Side-chain swaps in a minibinder against a hemerythrin-like protein

The surface this binder covers is made of helices and neighbouring loops, with exposed aliphatic and aromatic side chains lying among histidines, lysines and acidic residues. It belongs to a hemerythrin-like domain-containing protein from the Cyanobacteriota/Melainabacteria group, and the sequence shown may be just one domain of it. The binder is a 65-residue minibinder that meets this surface mainly with four strands. All structures and effects described here are predicted by models, and none has been tested in an experiment.

Target sequence: MKEVLKWDDKYLTDIEIIDSQHKKIFKCVNRLFDALEKLEEKEKILKLVNCLDFYTTEHFDTEEKYMIELDYPEYSEHKAAHTHFKHIYERIKHNYVYKYHKSVYVLAIHLNHTMADWLDYHLQNEDQRLAEFLRKKFKR

Starting binder: DDDERVTRTSEYVGDTLIITVTITITDDDDDDDDEEIVTRWIMTYDFDGNFIREELTVTTTRRRR

Co-folded model of the target and the binder:
């Protein structure tokens, strides 16, 4: 069981842009959770889903750009983690259209649950290893 | 629209608050089978209102005729 995401200093990478993007994703997850729990209007739910999608994509793109530019040794493994998550997200969106009759609540609950479940692990593992590499590079 | 039902309930079990959101999708327009997909999202909070856990289950029921 995963709790709703509480930010904790254990997630800090000490790389300002990465920490900022992580915090934005946490805010989106928590805002979407609150809106879903209250069954707020579908228009608001969809806007929050779109924000989550945007910040997640922005974050993955930022990390992948650094990994490529700085020749990160674990690029293939880290990229694979991002790709795997994107595939799960695309499967949920496919089911939203073809299985759940375009139910906004079902879509948003599944996307948010998947993000909350995945993000805690990714930030403490793959992103911490990348951050250690980046901190060494940025000191120079 | 007509195929979706959404309910939200809350109850206390001892000192814990349980909120359940249930979304039922029904496809009985057609043919030889009725299909029902139920998404049940259960959120648990402690006495002080702190989030403890969430659970998500999906159940599909198909009926002949």
């Amino acid at each position: 069981m995963k709790e709703v995401l509480k930010w904790d200093d254990k997630y800090l990478t000490d790389i300002e842009i990465i920490d900022s993007q992580h915090k934005k994703i946490f805010k989106c997850v928590n805002r979407l959770f609150d809106a879903l729990e209250k069954l707020e209007e579908k228009e608001k739910i969809l806007k929050l889903v779109n924000c989550l999608d945007f910040y997640t994509t922005e974050h993955f793109d930022t990390e992948e750009k650094y990994m490529i530019e700085l020749d990160y040794p674990e690029y293939s493994e880290h990229k694979a983690a991002h790709t795997h998550f994107k595939h799960i997200y695309e499967r949920i969106k496919h089911n939203y259209v073809y299985k759940y009759h375009k139910s906004v609540y079902v879509l948003a609950i599944h996307l948010n649950h998947t993000m909350a479940d995945w993000l805690d692990y990714h930030l403490q593992n793959e992103d911490q290893r990348l951050a250690e590499f980046l901190r060494k590079k940025f000191k120079r | 629209d007509d195929d979706e039902r959404v309910t939200r309930t809350s109850e206390y079990v001892g000192d814990t608050l349980i909120i359940t959101v249930t979304i039922t999708i029904t496809d009985d327009d057609d043919d030889d089978d009725d299909e029902e997909i139920v998404t049940r999202w259960i959120m648990t909070y402690d006495f002080d209102g702190n989030f403890i856990r969430e659970e998500l289950t999906v159940t599909t029921t198909r009926r002949r005729r």

Each trial makes one or more swaps in the template, meaning the best design so far, and is compared with it. The starting binder is the first template. Swaps always refer to binder positions.

Trial 1. R8K and F51H are made together. The binder's Arg8, on strand 1, forms a salt bridge with target Glu37, hydrogen-bonds to its backbone and rests on target Leu39, while Phe51, in a binder loop, lies against target Glu3, Val4 and Phe33. Computed binding stays about level, and the template is kept. Lys8 reproduces the arginine's contacts, but His51 reaches only Val4, and the binder's Tyr45 loses its hydrogen bond to Glu37. Keeping a positive charge beside that glutamate may be what makes the pair tolerable.

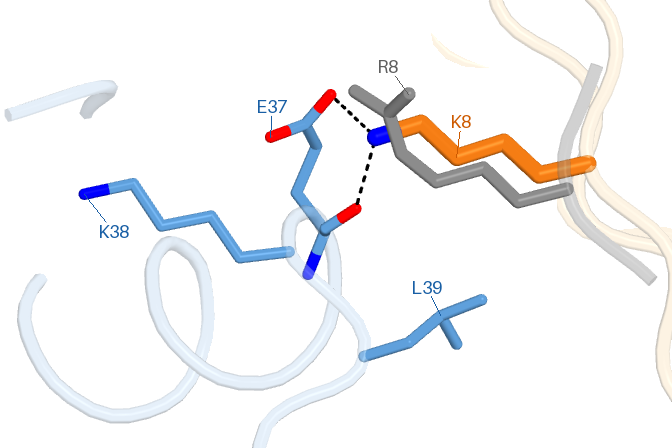
R8K beside target Glu37, Lys38 and Leu39, with the old side chain in gray, the new one in orange and target residues in blue. The close-ups each come from a single predicted structure, whose polar contacts are dashed; only those that persist from model to model count as bonds in the text.

Trial 2. T7E puts an acid in place of the binder's Thr7, a strand 1 residue with no lasting target contact. The swap is predicted to be harmless but brings no gain, so it is dropped. Glu7 finds no partner either, probably because alternate side chains on a strand point opposite ways, and positions 6 and 8 face the target.

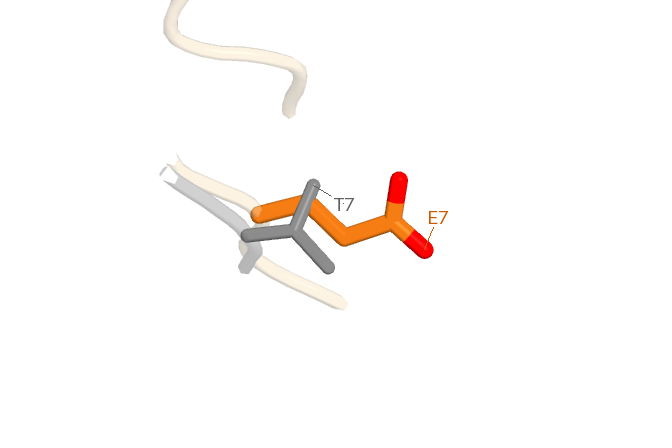
T7E, with no target residue near enough to be drawn.

Trial 3. I23M changes a strand 2 isoleucine that sits against target Tyr105 and Val106. Predicted affinity falls sharply, and the template stands. The variant cannot be placed on the target reliably, so its contacts are unknown. Methionine is also hydrophobic, but it is longer, more flexible and unbranched, which suggests that this spot depends on isoleucine's shape or its preference for strands.

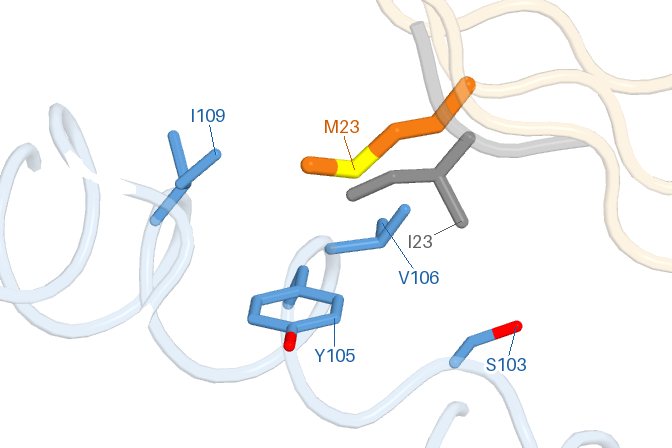
I23M with target Ser103, Tyr105, Val106 and Ile109.

Trial 4. I19V removes one carbon from the binder's Ile19, which touches target Glu37 from strand 2. Computed binding goes up, and this design becomes the template. Val19 still touches Glu37, and the binder's Tyr45 now packs against that glutamate too. The smaller side chain may leave Glu37 more room to settle among its partners while preserving the branching that suits a strand.

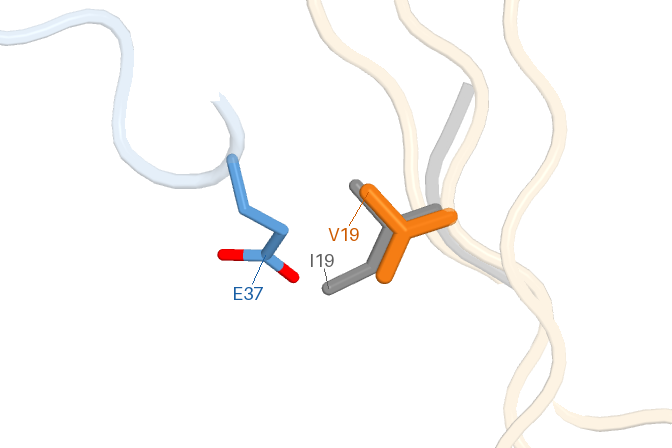
I19V next to target Glu37.

Trial 5. W41F shrinks the strand 3 tryptophan, which spans target Phe33, Leu36, Glu37 and Ile109. The swap is predicted to be very harmful and is discarded. No dependable arrangement of the complex emerges. Phenylalanine probably covers too little of this largely hydrophobic patch, and it also lacks the indole NH that can donate a hydrogen bond.

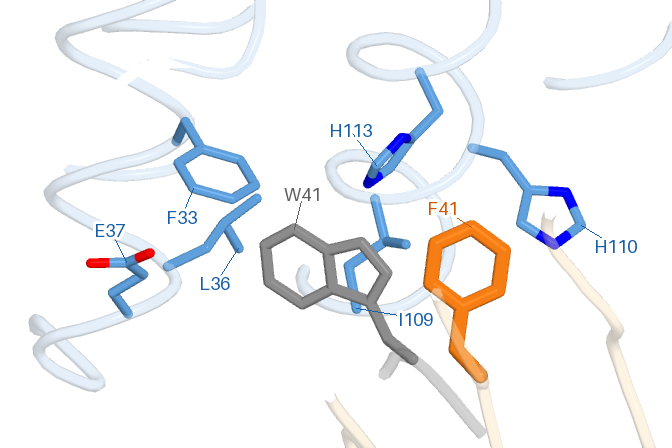
W41F among target Phe33, Leu36, Glu37, Ile109, His110 and His113.

Trial 6. V21W places a large aromatic ring on strand 2, where the binder's Val21 contacts target Leu39. Computed binding goes down steeply, leaving the template as it is. The position of this variant on the target is too uncertain to yield contacts. Crowding is the likely cause, since a tryptophan needs far more space than the valine occupies between the two proteins.

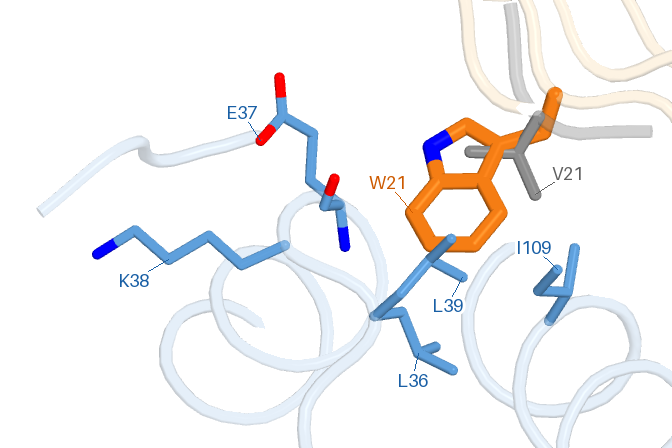
V21W overlaid on the template's pose, with target Leu36, Glu37, Lys38, Leu39 and Ile109.

Trial 7. V6A trims the binder's Val6, on strand 1, which lies against target Leu39 and Tyr105. Predicted affinity hardly moves, and valine is retained. Ala6 still reaches both residues, while the binder's Arg8 picks up target Lys38 and its Val21 picks up target Glu37. A single methyl group appears to be enough here.

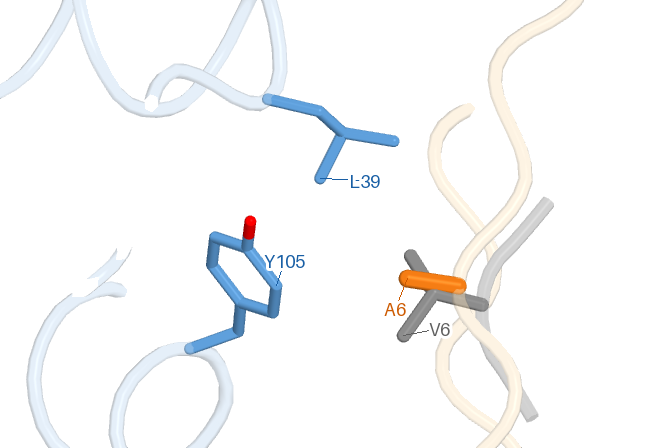
V6A with target Leu39 and Tyr105.

Trial 8. D2T and E54K alter the first and last strands. The binder's Asp2 has no regular partner on the target, and its Glu54 packs against target His113 and hydrogen-bonds to it. Predicted affinity rises, and both swaps join I19V in the template. Thr2 now touches target His101, while Lys54 stays on His113, reaches target Val4 and forms a salt bridge with target Asp117. Elsewhere in the binder, Trp41 gains a hydrogen bond to His113 and loses contact with Glu37, Arg8 adds packing on Glu37, and Ile23 reaches Ile109. Replacing an acid with a base near Asp117 is a plausible source of the gain, but neither swap is tested alone, so the credit belongs to the pair.

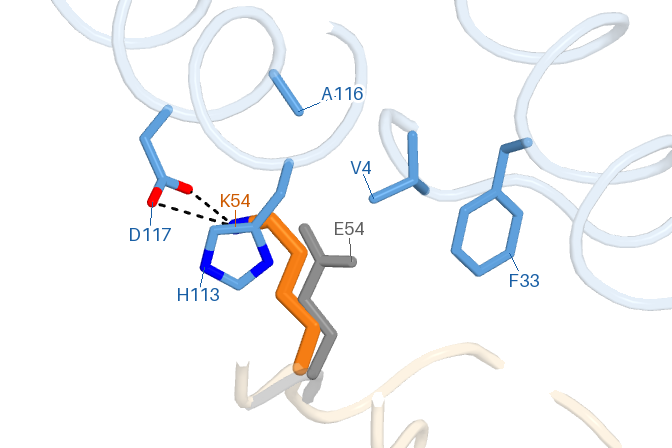
E54K with target Val4, Phe33, His113, Ala116 and Asp117.

Trial 9. T7I makes binder position 7 hydrophobic; in the current template its threonine just grazes target Leu39. Computed binding is essentially unchanged, and the swap is not adopted. Ile7 makes the same glancing contact, so the added hydrocarbon seems to have little target surface to bury.

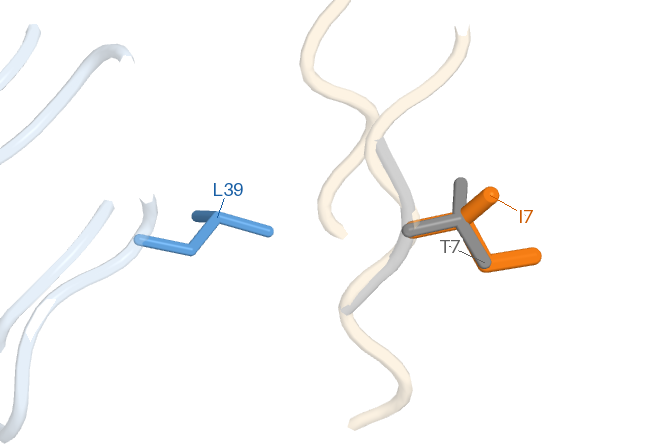
T7I near target Leu39.

Trial 10. D27A removes the carboxylate from the binder's Asp27, a strand 2 residue resting on target His101. The effect is predicted to be neutral, and the template keeps its aspartate. Ala27 touches His101 as well, which implies that this contact owes little to the charge.

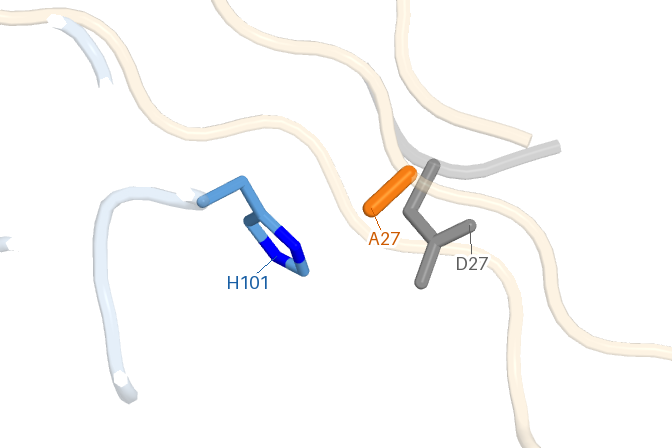
D27A beside target His101.

Trial 11. D27A returns, this time with D48R. The binder's Asp27 contacts target His101, whereas Asp48 sits in a loop without any consistent target contact. Predicted affinity holds about steady, and neither swap is kept. Ala27 again meets His101, Arg48 finds no partner, and the binder's Ile37 loses touch with target Lys99. Reversing a charge apparently does little when there is nothing on the target to pair with.

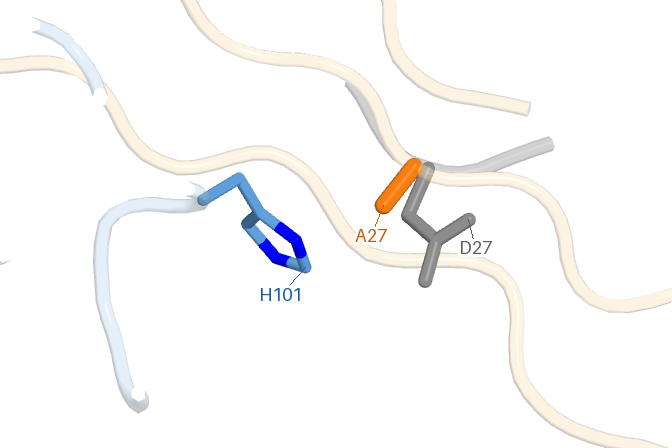
D27A, from the pair with D48R, beside target His101.

Trial 12. T7E is combined with V38I. The binder's Thr7 only brushes target Leu39, and its Val38, on strand 3, makes no persistent contact with the target. The pair is predicted to be neither helpful nor harmful, so the template carries on. Glu7 brushes Leu39 in turn and Ile38 stays out of the interface, although the binder's Tyr45 stops packing on target Glu37. Both positions seem too peripheral to matter much.

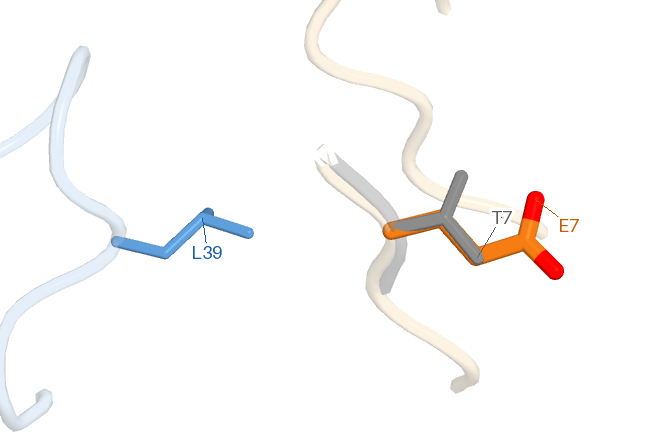
T7E, from the pair with V38I, near target Leu39.

Trial 13. V6G and D27L remove one side chain and make another hydrophobic. The binder's Val6 contacts target Leu39 and Tyr105, and its Asp27 contacts target His101. Computed binding remains much the same, and both swaps are set aside. Leu27 keeps His101, but Gly6 is left with only a faint touch on Leu39. The binder's Arg8, Ile23 and Ile25 lose target Leu39, Ile109 and His101 respectively, and Arg8 comes close to the like-charged target Lys2, while binder Val21 gains target Glu37. The contacts do not explain why these losses cost so little.

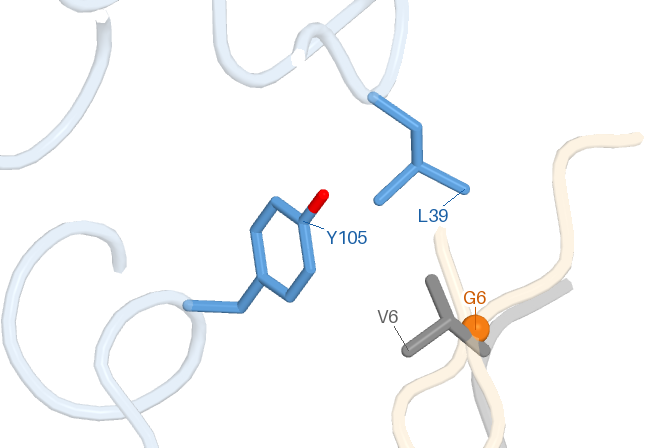
V6G with target Leu39 and Tyr105.

Trial 14. F47D exchanges an aromatic ring for an acid at the binder's Phe47, a loop residue with no stable hold on the target. Predicted affinity shows no real change, and phenylalanine stays. Asp47 is equally detached, which probably explains why such a drastic chemical change has so little effect.

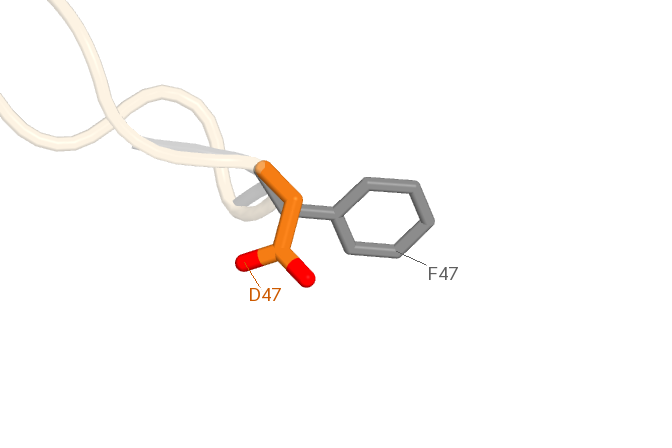
F47D, with no target residue within drawing range.

Trial 15. V21I adds one carbon to the binder's Val21, which rests on target Leu39. This swap is predicted to be harmless, without enough benefit to replace the template. Ile21 keeps Leu39 and extends to target Glu37. Taken with trial 6, this suggests room for a slightly larger aliphatic side chain, though not for tryptophan.

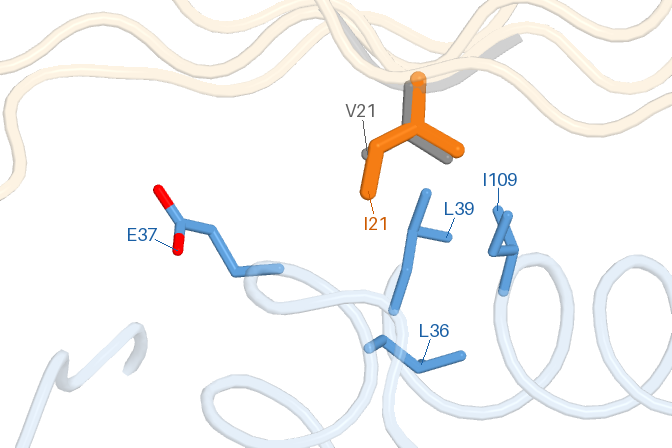
V21I with target Leu36, Glu37, Leu39 and Ile109.

Trial 16. I25L and D27E are two conservative swaps on strand 2, where the binder's Ile25 lies on target Tyr100 and His101, and Asp27 also meets His101. Computed binding ends up about where it was, and the pair is not carried forward. Leu25 keeps Tyr100 and trades His101 for Ser103, Glu27 only skims His101, and the binder's Tyr45 loses its packing on target Glu37. This target loop appears to accept more than one arrangement of side chains.

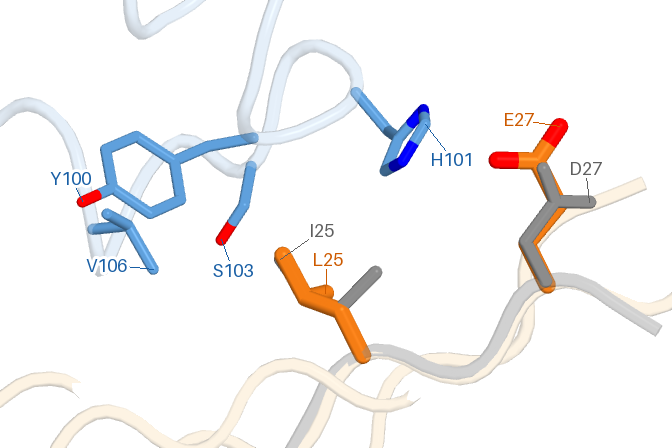
I25L and D27E with target Tyr100, His101, Ser103 and Val106.

Trial 17. Y45I replaces the strand 3 tyrosine, which in this template packs against target Lys2, Phe33 and Glu37 and hydrogen-bonds to Glu37. Predicted affinity falls by a wide margin, and the tyrosine is kept. Ile45 still touches Lys2 and Phe33 but loses Glu37 entirely; the binder's Lys54 also loses target Val4, while Trp41 gains target Asn112. The hydrogen bond and the packing on Glu37 have each disappeared in earlier trials at little cost, so the damage probably comes from losing both at once, or from losing the broad aromatic ring itself.

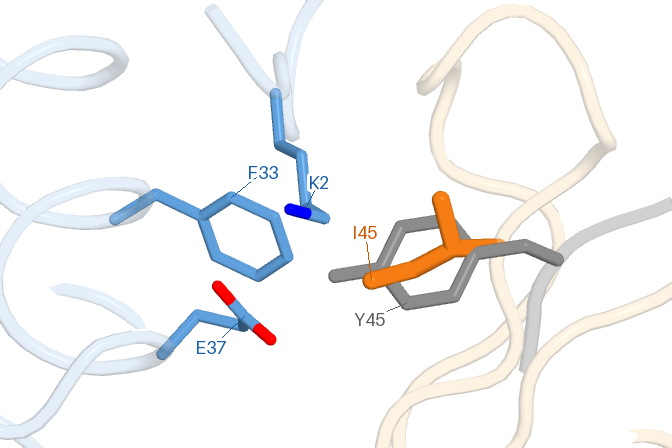
Y45I with target Lys2, Phe33 and Glu37.

The best design overall is the template from trial 8, carrying D2T, I19V and E54K. Its predicted affinity is far above that of the starting binder, and its interface is modelled with confidence.

Final binder: DTDERVTRTSEYVGDTLIVTVTITITDDDDDDDDEEIVTRWIMTYDFDGNFIRKELTVTTTRRRR

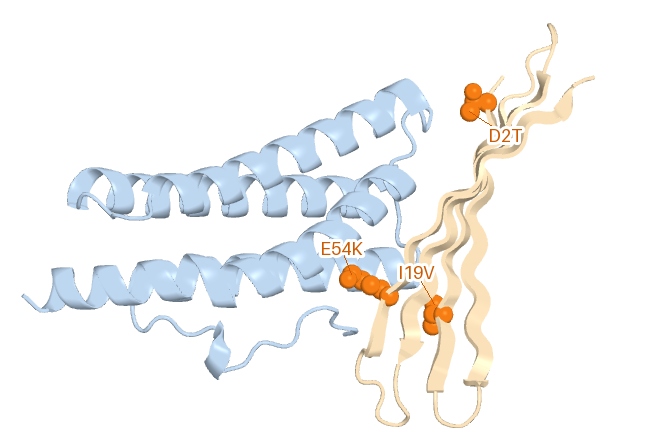
The whole final complex, with the target in pale blue, the binder in pale orange and side chains that differ from the start as orange spheres.

For this target, the predictions favor a hydrophobic centre with closely fitted shapes. Binder position 41 calls for tryptophan, covering target Phe33, Leu36 and Ile109 and hydrogen-bonding to His113. Position 23 favors isoleucine against target Tyr105, Val106 and Ile109, and position 45 favors tyrosine across target Lys2, Phe33 and Glu37. Modest branched side chains suit the area around target Glu37 and Leu39: valine at 19, and valine or isoleucine at 21.

Around that centre, the favored design sets positive charges opposite the target's acids, with Arg8 facing Glu37 (lysine makes the same contacts) and Lys54 facing Asp117, the latter tested only alongside Thr2. The binder's Glu4 salt bridge to target Lys42, and the packing of its Met43 and Leu56, are present in both the starting and final designs but are never varied. Binder positions 6, 25 and 27 tolerate the changes tried, and 7, 38, 47 and 48 offer no computed gain. The swaps to avoid, according to the predictions, are methionine at 23, phenylalanine at 41, isoleucine at 45 and tryptophan at 21.